An antibody Fv against a RelE/ParE family toxin

The starting design was an antibody Fv, heavy chain (HC) plus light chain (LC), set against a type II toxin-antitoxin system RelE/ParE family toxin from the DPANN group. All structures and binding effects here were computed; none was measured in a laboratory.

Target: MPYVLRPTSEFLKDIGRLDKSIRVIVEKRLERIKENPRLSKPLEHEANCYTERIKNFRIVFEVKGEEIILYRIRKRKQAYLS

Starting design: VH: EVQLVQSGPELKKPGASVKVSCKASGYTFTSYLMNWVRQAPGQGLEWMGWIDTGTGEPTYADDFKGRFVFSLDTSVSTAYLQISSLKAEDTAVYYCERRSRRGNWGQGTLVTVSS VL: DIQVTQSPSSLSASVGDRVTITCITSTDFKLFLNWYQQKPGKVPKLLISGATTLAPGVPSRFSGSGSGTDFTLTISSLQPEDVATYYCLQLFGDSWTFGQGTKVEIK

Computed backbone of the complex, before any changes:
């Protein structure tokens, strides 16, 4: 059974800034993530937190109960400096 | 098997306080967020906010900042909604809801405020 | 401010009719649009998450779709047990925004 997605305000701002072609890929990948979030890469120092790579971006999210909290979509270069 | 059992109906006068309880069973209480939703008689659903059952940190919708307080007693897997300085417009059914794939709702608690 | 507008506010239909309820939102994020059913005297029940995914145990006559900011709940063949008020819900950040509801009745 799929998890329920819960976006943060920051996530909505991030996804709103994407080119339409990237956003379509992100939305499709979110469908896969809600079916099985544990296939994404775990973060080392954050329990139940994951990243999912899409081209130059990554989706940062947390699994909490039967929800997936969508935190950010970060550009990989810029995530290091910001 | 998941159950949210709320306290019984309350009849109150304006200016009084009420505390609604929501006792959870059948799951790990601190692993799920708990929402509170209000429904005035004949009206629609109105989200009041939520509480993080792991940390105890509440988040309130704008219209519910002030007289409405969410709290927990994790030792008995229970969430609480306290309403102070009750007004007639607080008359409503108050629901607790655990976010899940099915959406688990308590049975609702009718709070009636009348002189 | 997120706005969620449902239409119609009420409708009457016969058993077997196709019923369509529309929800127009401030955002075009279908993944964060849910539908709830509240039968008279009962608690609300999740029908559809992410605009299109049926919740467990929901009959297949219910379906959801979305295009842009327009989202639709369809009951393909109305049954007597479908008498209820239907709400769409848009998740936006930490907030839930319910539509005003659509009351469905049998003629």
């Amino acid at each position: 059974m799929p998890y329920v997605l819960r976006p943060t305000s920051e996530f909505l701002k991030d996804i709103g800034r994407l080119d339409k072609s990237i956003r379509v890929i992100v939305e499709k990948r979110l469908e896969r993530i809600k079916e099985n979030p544990r296939l994404s890469k775990p973060l080392e120092h954050e329990a139940n937190c994951y990243t999912e790579r899409i081209k130059n971006f990554r989706i940062v999210f947390e699994v909490k109960g039967e929800e997936i909290i969508l935190y950010r979509i970060r550009k990989r270069k810029q995530a290091y400096l910001s | 098997e998941v159950q949210l059992v709320q306290s019984g109906p309350e009849l109150k006068k304006p200016g009084a306080s009420v505390k609604v309880s929501c006792k959870a069973s059948g799951y790990t209480f601190t692993s799920y967020l708990m929402n509170w939703v209000r429904q005035a008689p004949g009206q629609g659903l109105e989200w009041m906010g939520w509480i993080d059952t792991g940390t105890g940190e509440p988040t309130y919708a704008d219209d519910f900042k002030g007289r409405f307080v969410f709290s927990l007693d994790t030792s008995v897997s229970t969430a609480y909604l306290q309403i102070s300085s009750l007004k007639a417009e607080d008359t409503a059914v108050y629901y607790c809801e655990r976010r899940s794939r099915r959406g688990n709702w308590g049975q609702g608690t009718l709070v009636t405020v009348s002189s | 401010d997120i706005q969620v507008t449902q239409s119609p506010s009420s409708l009457s239909a016969s058993v077997g009719d196709r019923v369509t309820i529309t929800c127009i939102t401030s955002t075009d994020f279908k993944l964060f649009l849910n539908w709830y059913q509240q039968k008279p005297g009962k608690v609300p029940k999740l029908l559809i998450s992410g605009a299109t995914t049926l919740a467990p145990g929901v009959p297949s006559r219910f379906s959801g779709s979305g295009s842009g900011t327009d989202f639709t709940l369809t009951i393909s063949s109305l049954q007597p047990e479908d008498v209820a008020t239907y709400y769409c819900l848009q998740l936006f950040g930490d907030s839930w925004t319910f539509g005003q509801g659509t009351k469905v009745e049998i003629k």

Numbering runs sequentially along each chain. Antibody residues carry HC or LC, and unprefixed residues belong to the target. The HC loops lay against R6, the N-terminus and the stretch from K64 to E67, forming salt bridges with K64, E66 and E67. The LC covered a largely hydrophobic surface around L5, P7, F11, L12 and I15, with polar contacts to R23 and K34. Each design was made from, and compared with, the incumbent, the best design up to that point.

Design 1. HC Y32K + LC F32W replaced a tyrosine that rested on G65 and E66, and a phenylalanine that lay on L5, P7, F11, L12 and L70. When these changes were introduced, predicted binding declined. No reliable pose emerged. Tryptophan may have been too bulky for that hydrophobic site, though the lysine could also have been responsible.

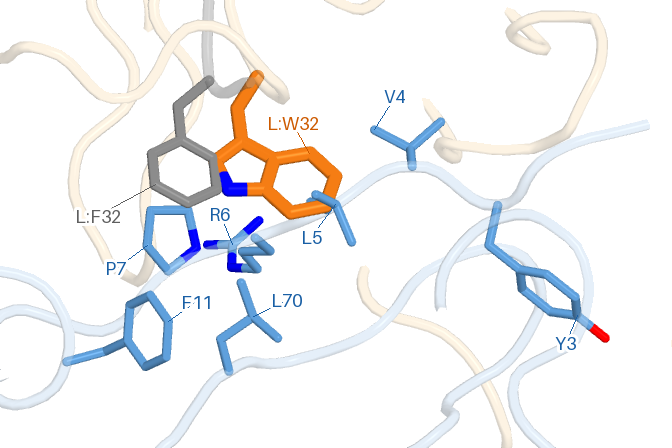
LC F32W overlaid on the earlier pose near L5, P7, F11 and L70, with the old side chain gray, the new one orange and target residues blue. Only one of the repeated predictions is pictured each time, with dashes for its possible hydrogen bonds; the discussion ignores those that don't recur across predictions.

Design 2. HC R101Y + LC F92H replaced an arginine that lay along M1, P2, Y3 and E66, hydrogen-bonding to the M1 backbone, and a phenylalanine that touched L12. The pair was predicted to impair binding. The complex could not be placed with confidence. Losing either the arginine's reach or the greasy cover on L12 might explain it.

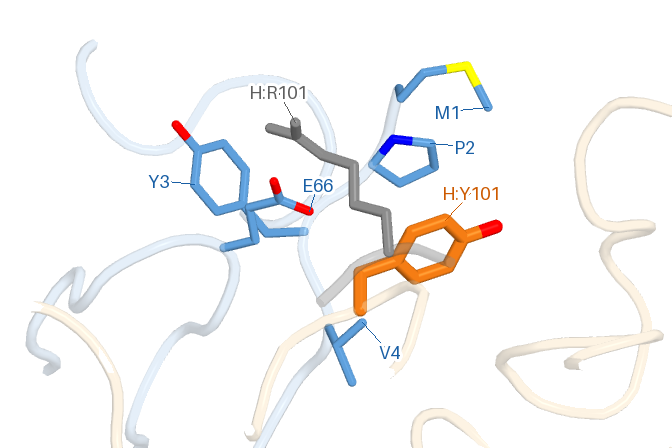
HC R101Y overlaid on the earlier pose near M1, P2, Y3 and E66.

Design 3. LC F29E changed a ring that sat against L12, I15 and R23. With this change alone, the Fv was predicted to bind worse. Its placement was uncertain. Glutamate might have paired with R23, but putting a charge against leucine and isoleucine likely cost more.

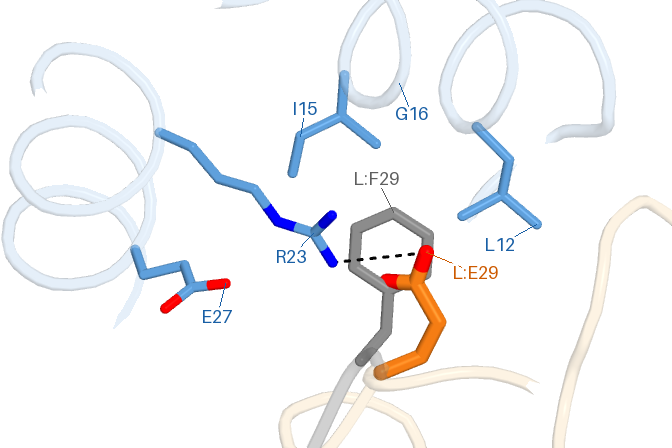
LC F29E beside L12, I15, R23 and E27.

Design 4. HC Y32W + LC D28E enlarged the ring on G65 and E66 and lengthened the acid that paired with R23. Once both were in the incumbent, computed binding fell. No dependable pose was found. Each change kept its chemical class, which suggested that size mattered at one site or both.

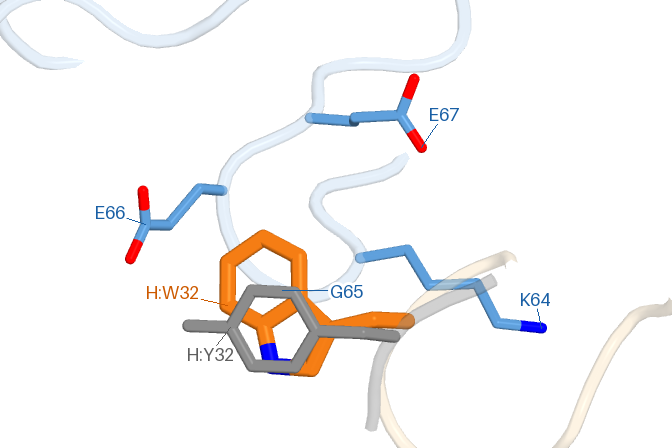
HC Y32W overlaid on the earlier pose near K64, G65, E66 and E67.

Design 5. LC F29I + LC T53Q altered the ring on L12, I15 and R23, and a threonine that touched P2 and hydrogen-bonded to K34. Together they weakened predicted binding. The binding mode was unresolved. Isoleucine may have covered less surface than the ring, or glutamine may have overshot K34.

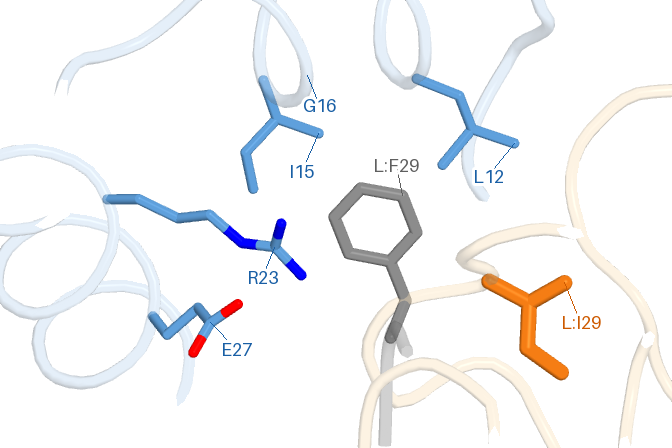
LC F29I overlaid on the earlier pose near L12, I15 and R23.

Design 6. HC D52N + LC D28E changed the aspartates that formed salt bridges with K64 and R23, respectively. With both made, the Fv was expected to bind less well. No convincing complex resulted. Asparagine removed the charge facing K64, a plausible cost that could not be separated from that of the longer acid.

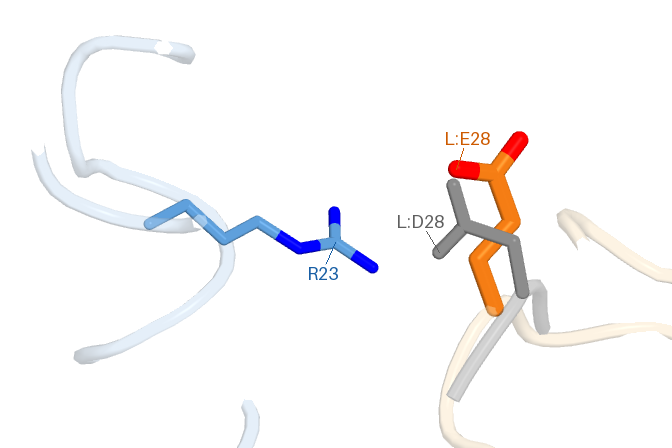
LC D28E overlaid on the earlier pose beside R23.

Design 7. HC R101K + LC F29I revisited the arginine at the target's N-terminus and the ring on L12, I15 and R23. When the pair entered the incumbent, modelled binding dropped. The pose was doubtful. Lysine kept the charge but lacked arginine's broad hydrogen-bonding group; the isoleucine, shared with design 5, was equally suspect.

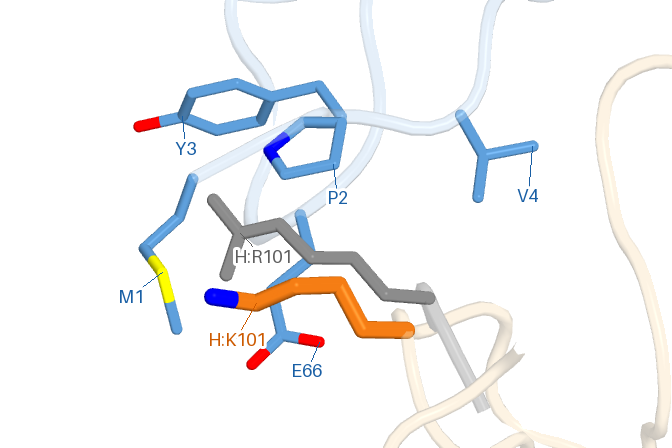
HC R101K beside M1, P2, Y3 and E66.

Design 8. HC R101S + LC F32L shortened the arginine spanning M1 to Y3 and E66, and replaced the ring among L5, P7, F11, L12 and L70. These changes were expected to hurt binding. The Fv found no well-defined position. Both side chains were smaller, so either may have left target surface uncovered.

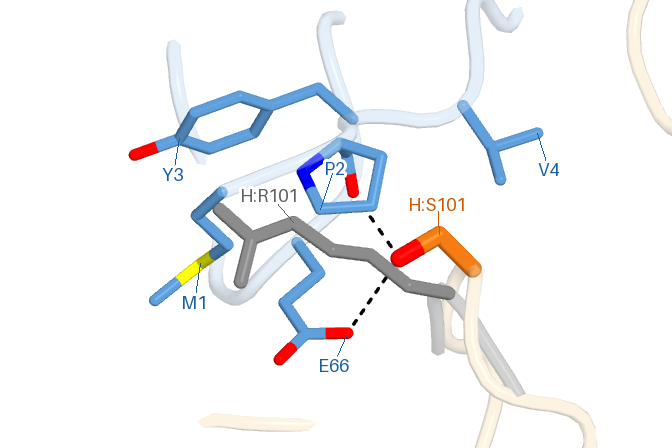
HC R101S beside M1, P2, Y3 and E66.

Design 9. LC L91R replaced a leucine that rested on P7. With arginine there, the Fv was predicted to bind more poorly. No trustworthy arrangement was obtained. A bulky cation was likely a poor partner for the proline ring, particularly with R6 nearby.

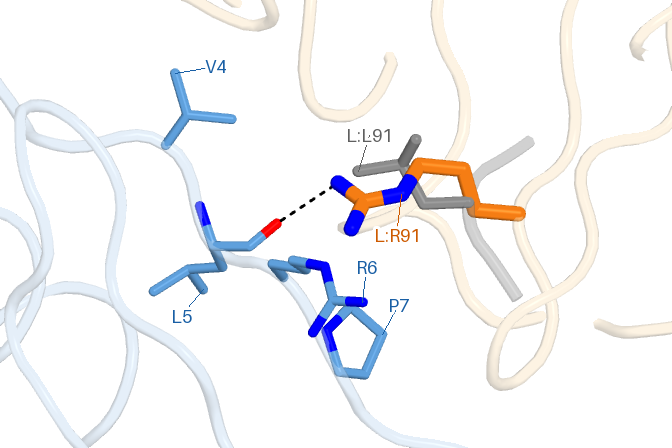
LC L91R beside V4, L5, R6 and P7.

Design 10. LC G93N + LC D94F changed a glycine whose backbone hydrogen-bonded to that of P7, and an aspartate that only grazed R6 and P7. On their introduction, predicted binding declined. The docking was ambiguous. A side chain in place of glycine may have distorted the loop, or the new ring may have lacked room.

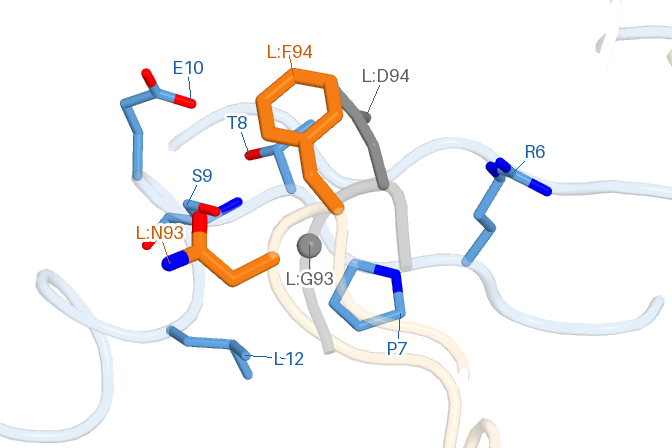
LC G93N + LC D94F overlaid on the earlier pose near R6, P7, T8 and S9.

Design 11. LC F32Y added a hydroxyl to the ring enclosed by L5, P7, F11, L12 and L70. This was predicted to impair binding. The pose could not be trusted. As a lone change, it suggested that the site had little room or hydrogen-bonding capacity for a polar atom, consistent with a close fit around phenylalanine.

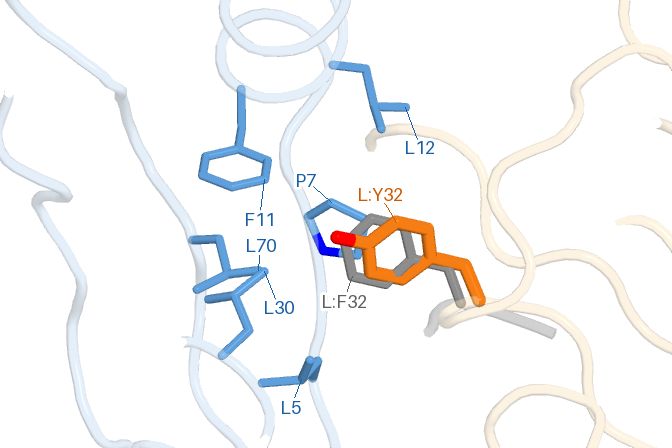
LC F32Y among L5, P7, F11, L12 and L70.

Design 12. HC R101P + LC F32Y combined that same change in the hydrophobic site with replacement of the arginine bonded to M1 and E66. With both made, the Fv was expected to bind worse. No firm pose appeared. Since the tyrosine had been unfavorable alone, little could be learned about proline.

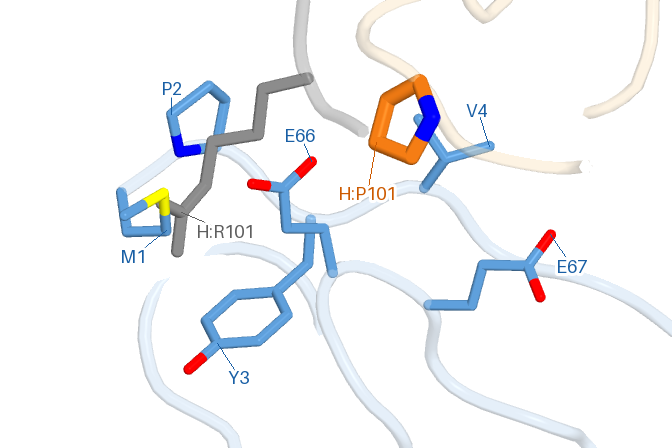
HC R101P beside M1, P2, Y3 and E66.

Design 13. HC S100G removed a small CDR-H3 side chain that lay against E66. When it was introduced, predicted binding improved greatly, and this design became the incumbent. The glycine only brushed V4 and E66, so new contacts did not explain the gain. It may have relieved crowding or let the loop adopt a better backbone shape.

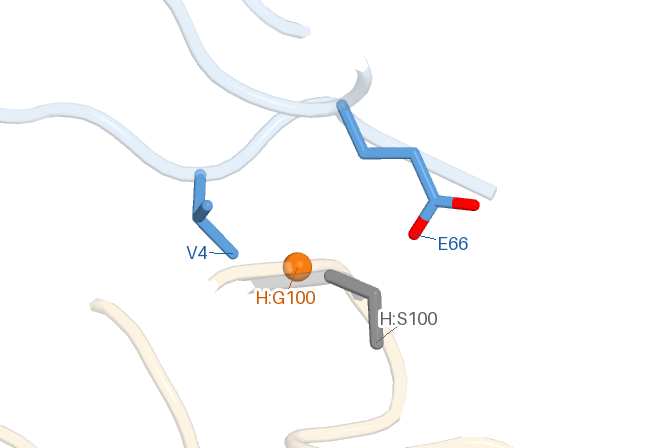
HC S100G beside V4 and E66.

Design 14. HC L33N + LC L91M, made on top of HC S100G, replaced leucines touching R6 and P7, respectively. The pair was predicted to improve binding, and both were carried forward. HC N33 hydrogen-bonded to K64 and E67 and lay against K64, LC M91 stayed on P7, and HC R99 gained contact with V4. An amide plausibly suited those charged neighbors better than leucine, while methionine, unlike the arginine of design 9, kept the position nonpolar. Neither change was tested alone.

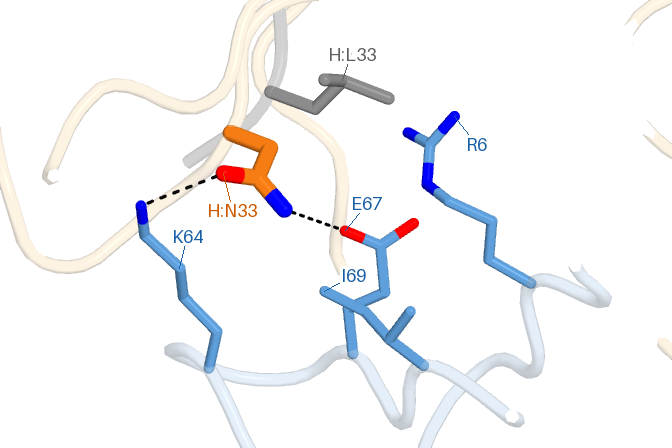
HC L33N beside R6, K64, E67 and I69.

Design 15. HC R99T + HC G100D changed adjacent CDR-H3 residues. The arginine had touched V4, hydrogen-bonded to the L5 backbone and formed a salt bridge with E67, though close to the like-charged R6; the glycine had made little contact. With both changes, the Fv was predicted to bind far worse. HC T99 hydrogen-bonded to R6 and touched E67 but lost V4, L5 and the salt bridge. HC D100 pressed against the like-charged E66. Repulsion, lost reach or both likely outweighed a new hydrogen bond from LC D94 to S9.

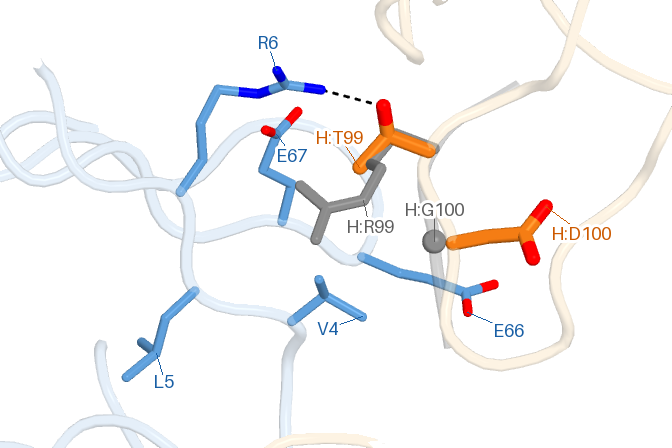
HC R99T + HC G100D beside V4, L5, R6, E66 and E67.

Design 16. HC T55K + HC R99Y replaced a threonine with no consistent target contact and the arginine that reached V4, L5 and E67. When they were added to design 14, computed binding improved, giving a new incumbent. HC Y99 kept the packing on V4 and E67 and the hydrogen bond to the L5 backbone, while HC K55 just skimmed Y71. Elsewhere, HC R101 gained a hydrogen bond to the P2 backbone, and LC D94 one to S9. Tyrosine may have helped by filling the space without a positive charge beside R6, although its share was not isolated. The salt bridge to E67 appeared dispensable.

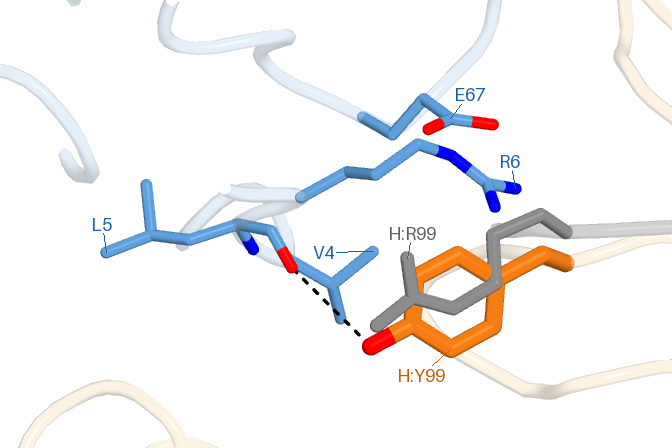
HC R99Y beside V4, L5, R6 and E67.

Design 17. HC R101P + LC M91L replaced the arginine hydrogen-bonded to M1, P2 and E66, and restored the original leucine in place of the methionine on P7. The pair was predicted to impair binding, and design 16 stood. HC P101 touched P2, V4 and E66 but made none of those hydrogen bonds; LC L91 still met P7. Hydrogen bonds from HC Y32 to E66 and HC T53 to K64 also disappeared, as did the contact of LC F29 with L12. Proline, lacking both a backbone NH and arginine's reach, seemed the likelier cause, though the reversion may have contributed.

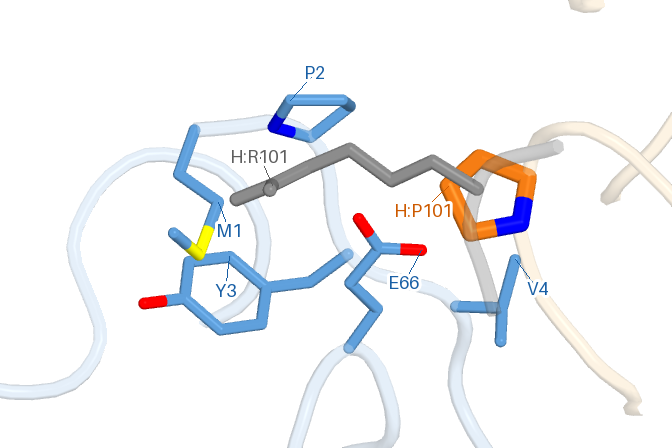
HC R101P beside M1, P2, V4 and E66.

Design 16 was the best overall, carrying HC L33N + HC T55K + HC R99Y + HC S100G + LC L91M. Its interface was confidently modelled, and its predicted binding was far better than that of the start.

Final design: VH: EVQLVQSGPELKKPGASVKVSCKASGYTFTSYNMNWVRQAPGQGLEWMGWIDTGKGEPTYADDFKGRFVFSLDTSVSTAYLQISSLKAEDTAVYYCERYGRRGNWGQGTLVTVSS VL: DIQVTQSPSSLSASVGDRVTITCITSTDFKLFLNWYQQKPGKVPKLLISGATTLAPGVPSRFSGSGSGTDFTLTISSLQPEDVATYYCLQMFGDSWTFGQGTKVEIK

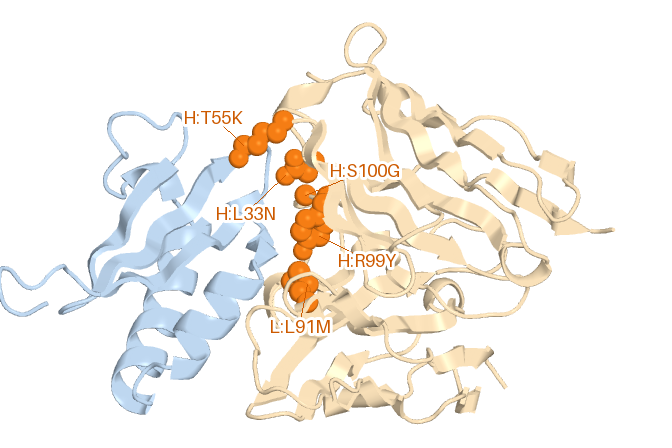
The whole final complex, with the target pale blue, the binder pale orange and side chains that differ from the start as orange spheres.

On the hydrophobic side of this target, the predictions favored phenylalanine at LC 32, in the site formed by L5, P7, F11, L12 and L70, and at LC 29, against L12, I15 and R23. They also favored a nonpolar side chain at LC 91 over P7. Lone changes that added a hydroxyl at LC 32 or a charge at LC 29 or LC 91 were all unfavorable.

Along the target's strands and loops, the predictions favored glycine at HC 100, the clearest single gain. Support from paired changes pointed to a small amide at HC 33 for K64 and E67, a large neutral ring at HC 99 over V4 and E67, and arginine at HC 101 for the N-terminal backbone. The best design also kept salt bridges from HC D52 to K64, HC R98 to E66 and LC D28 to R23. The predictions argued against shortening HC 99 while placing an acid at HC 100 beside E66, and against adding polarity where the target offered mainly hydrocarbon.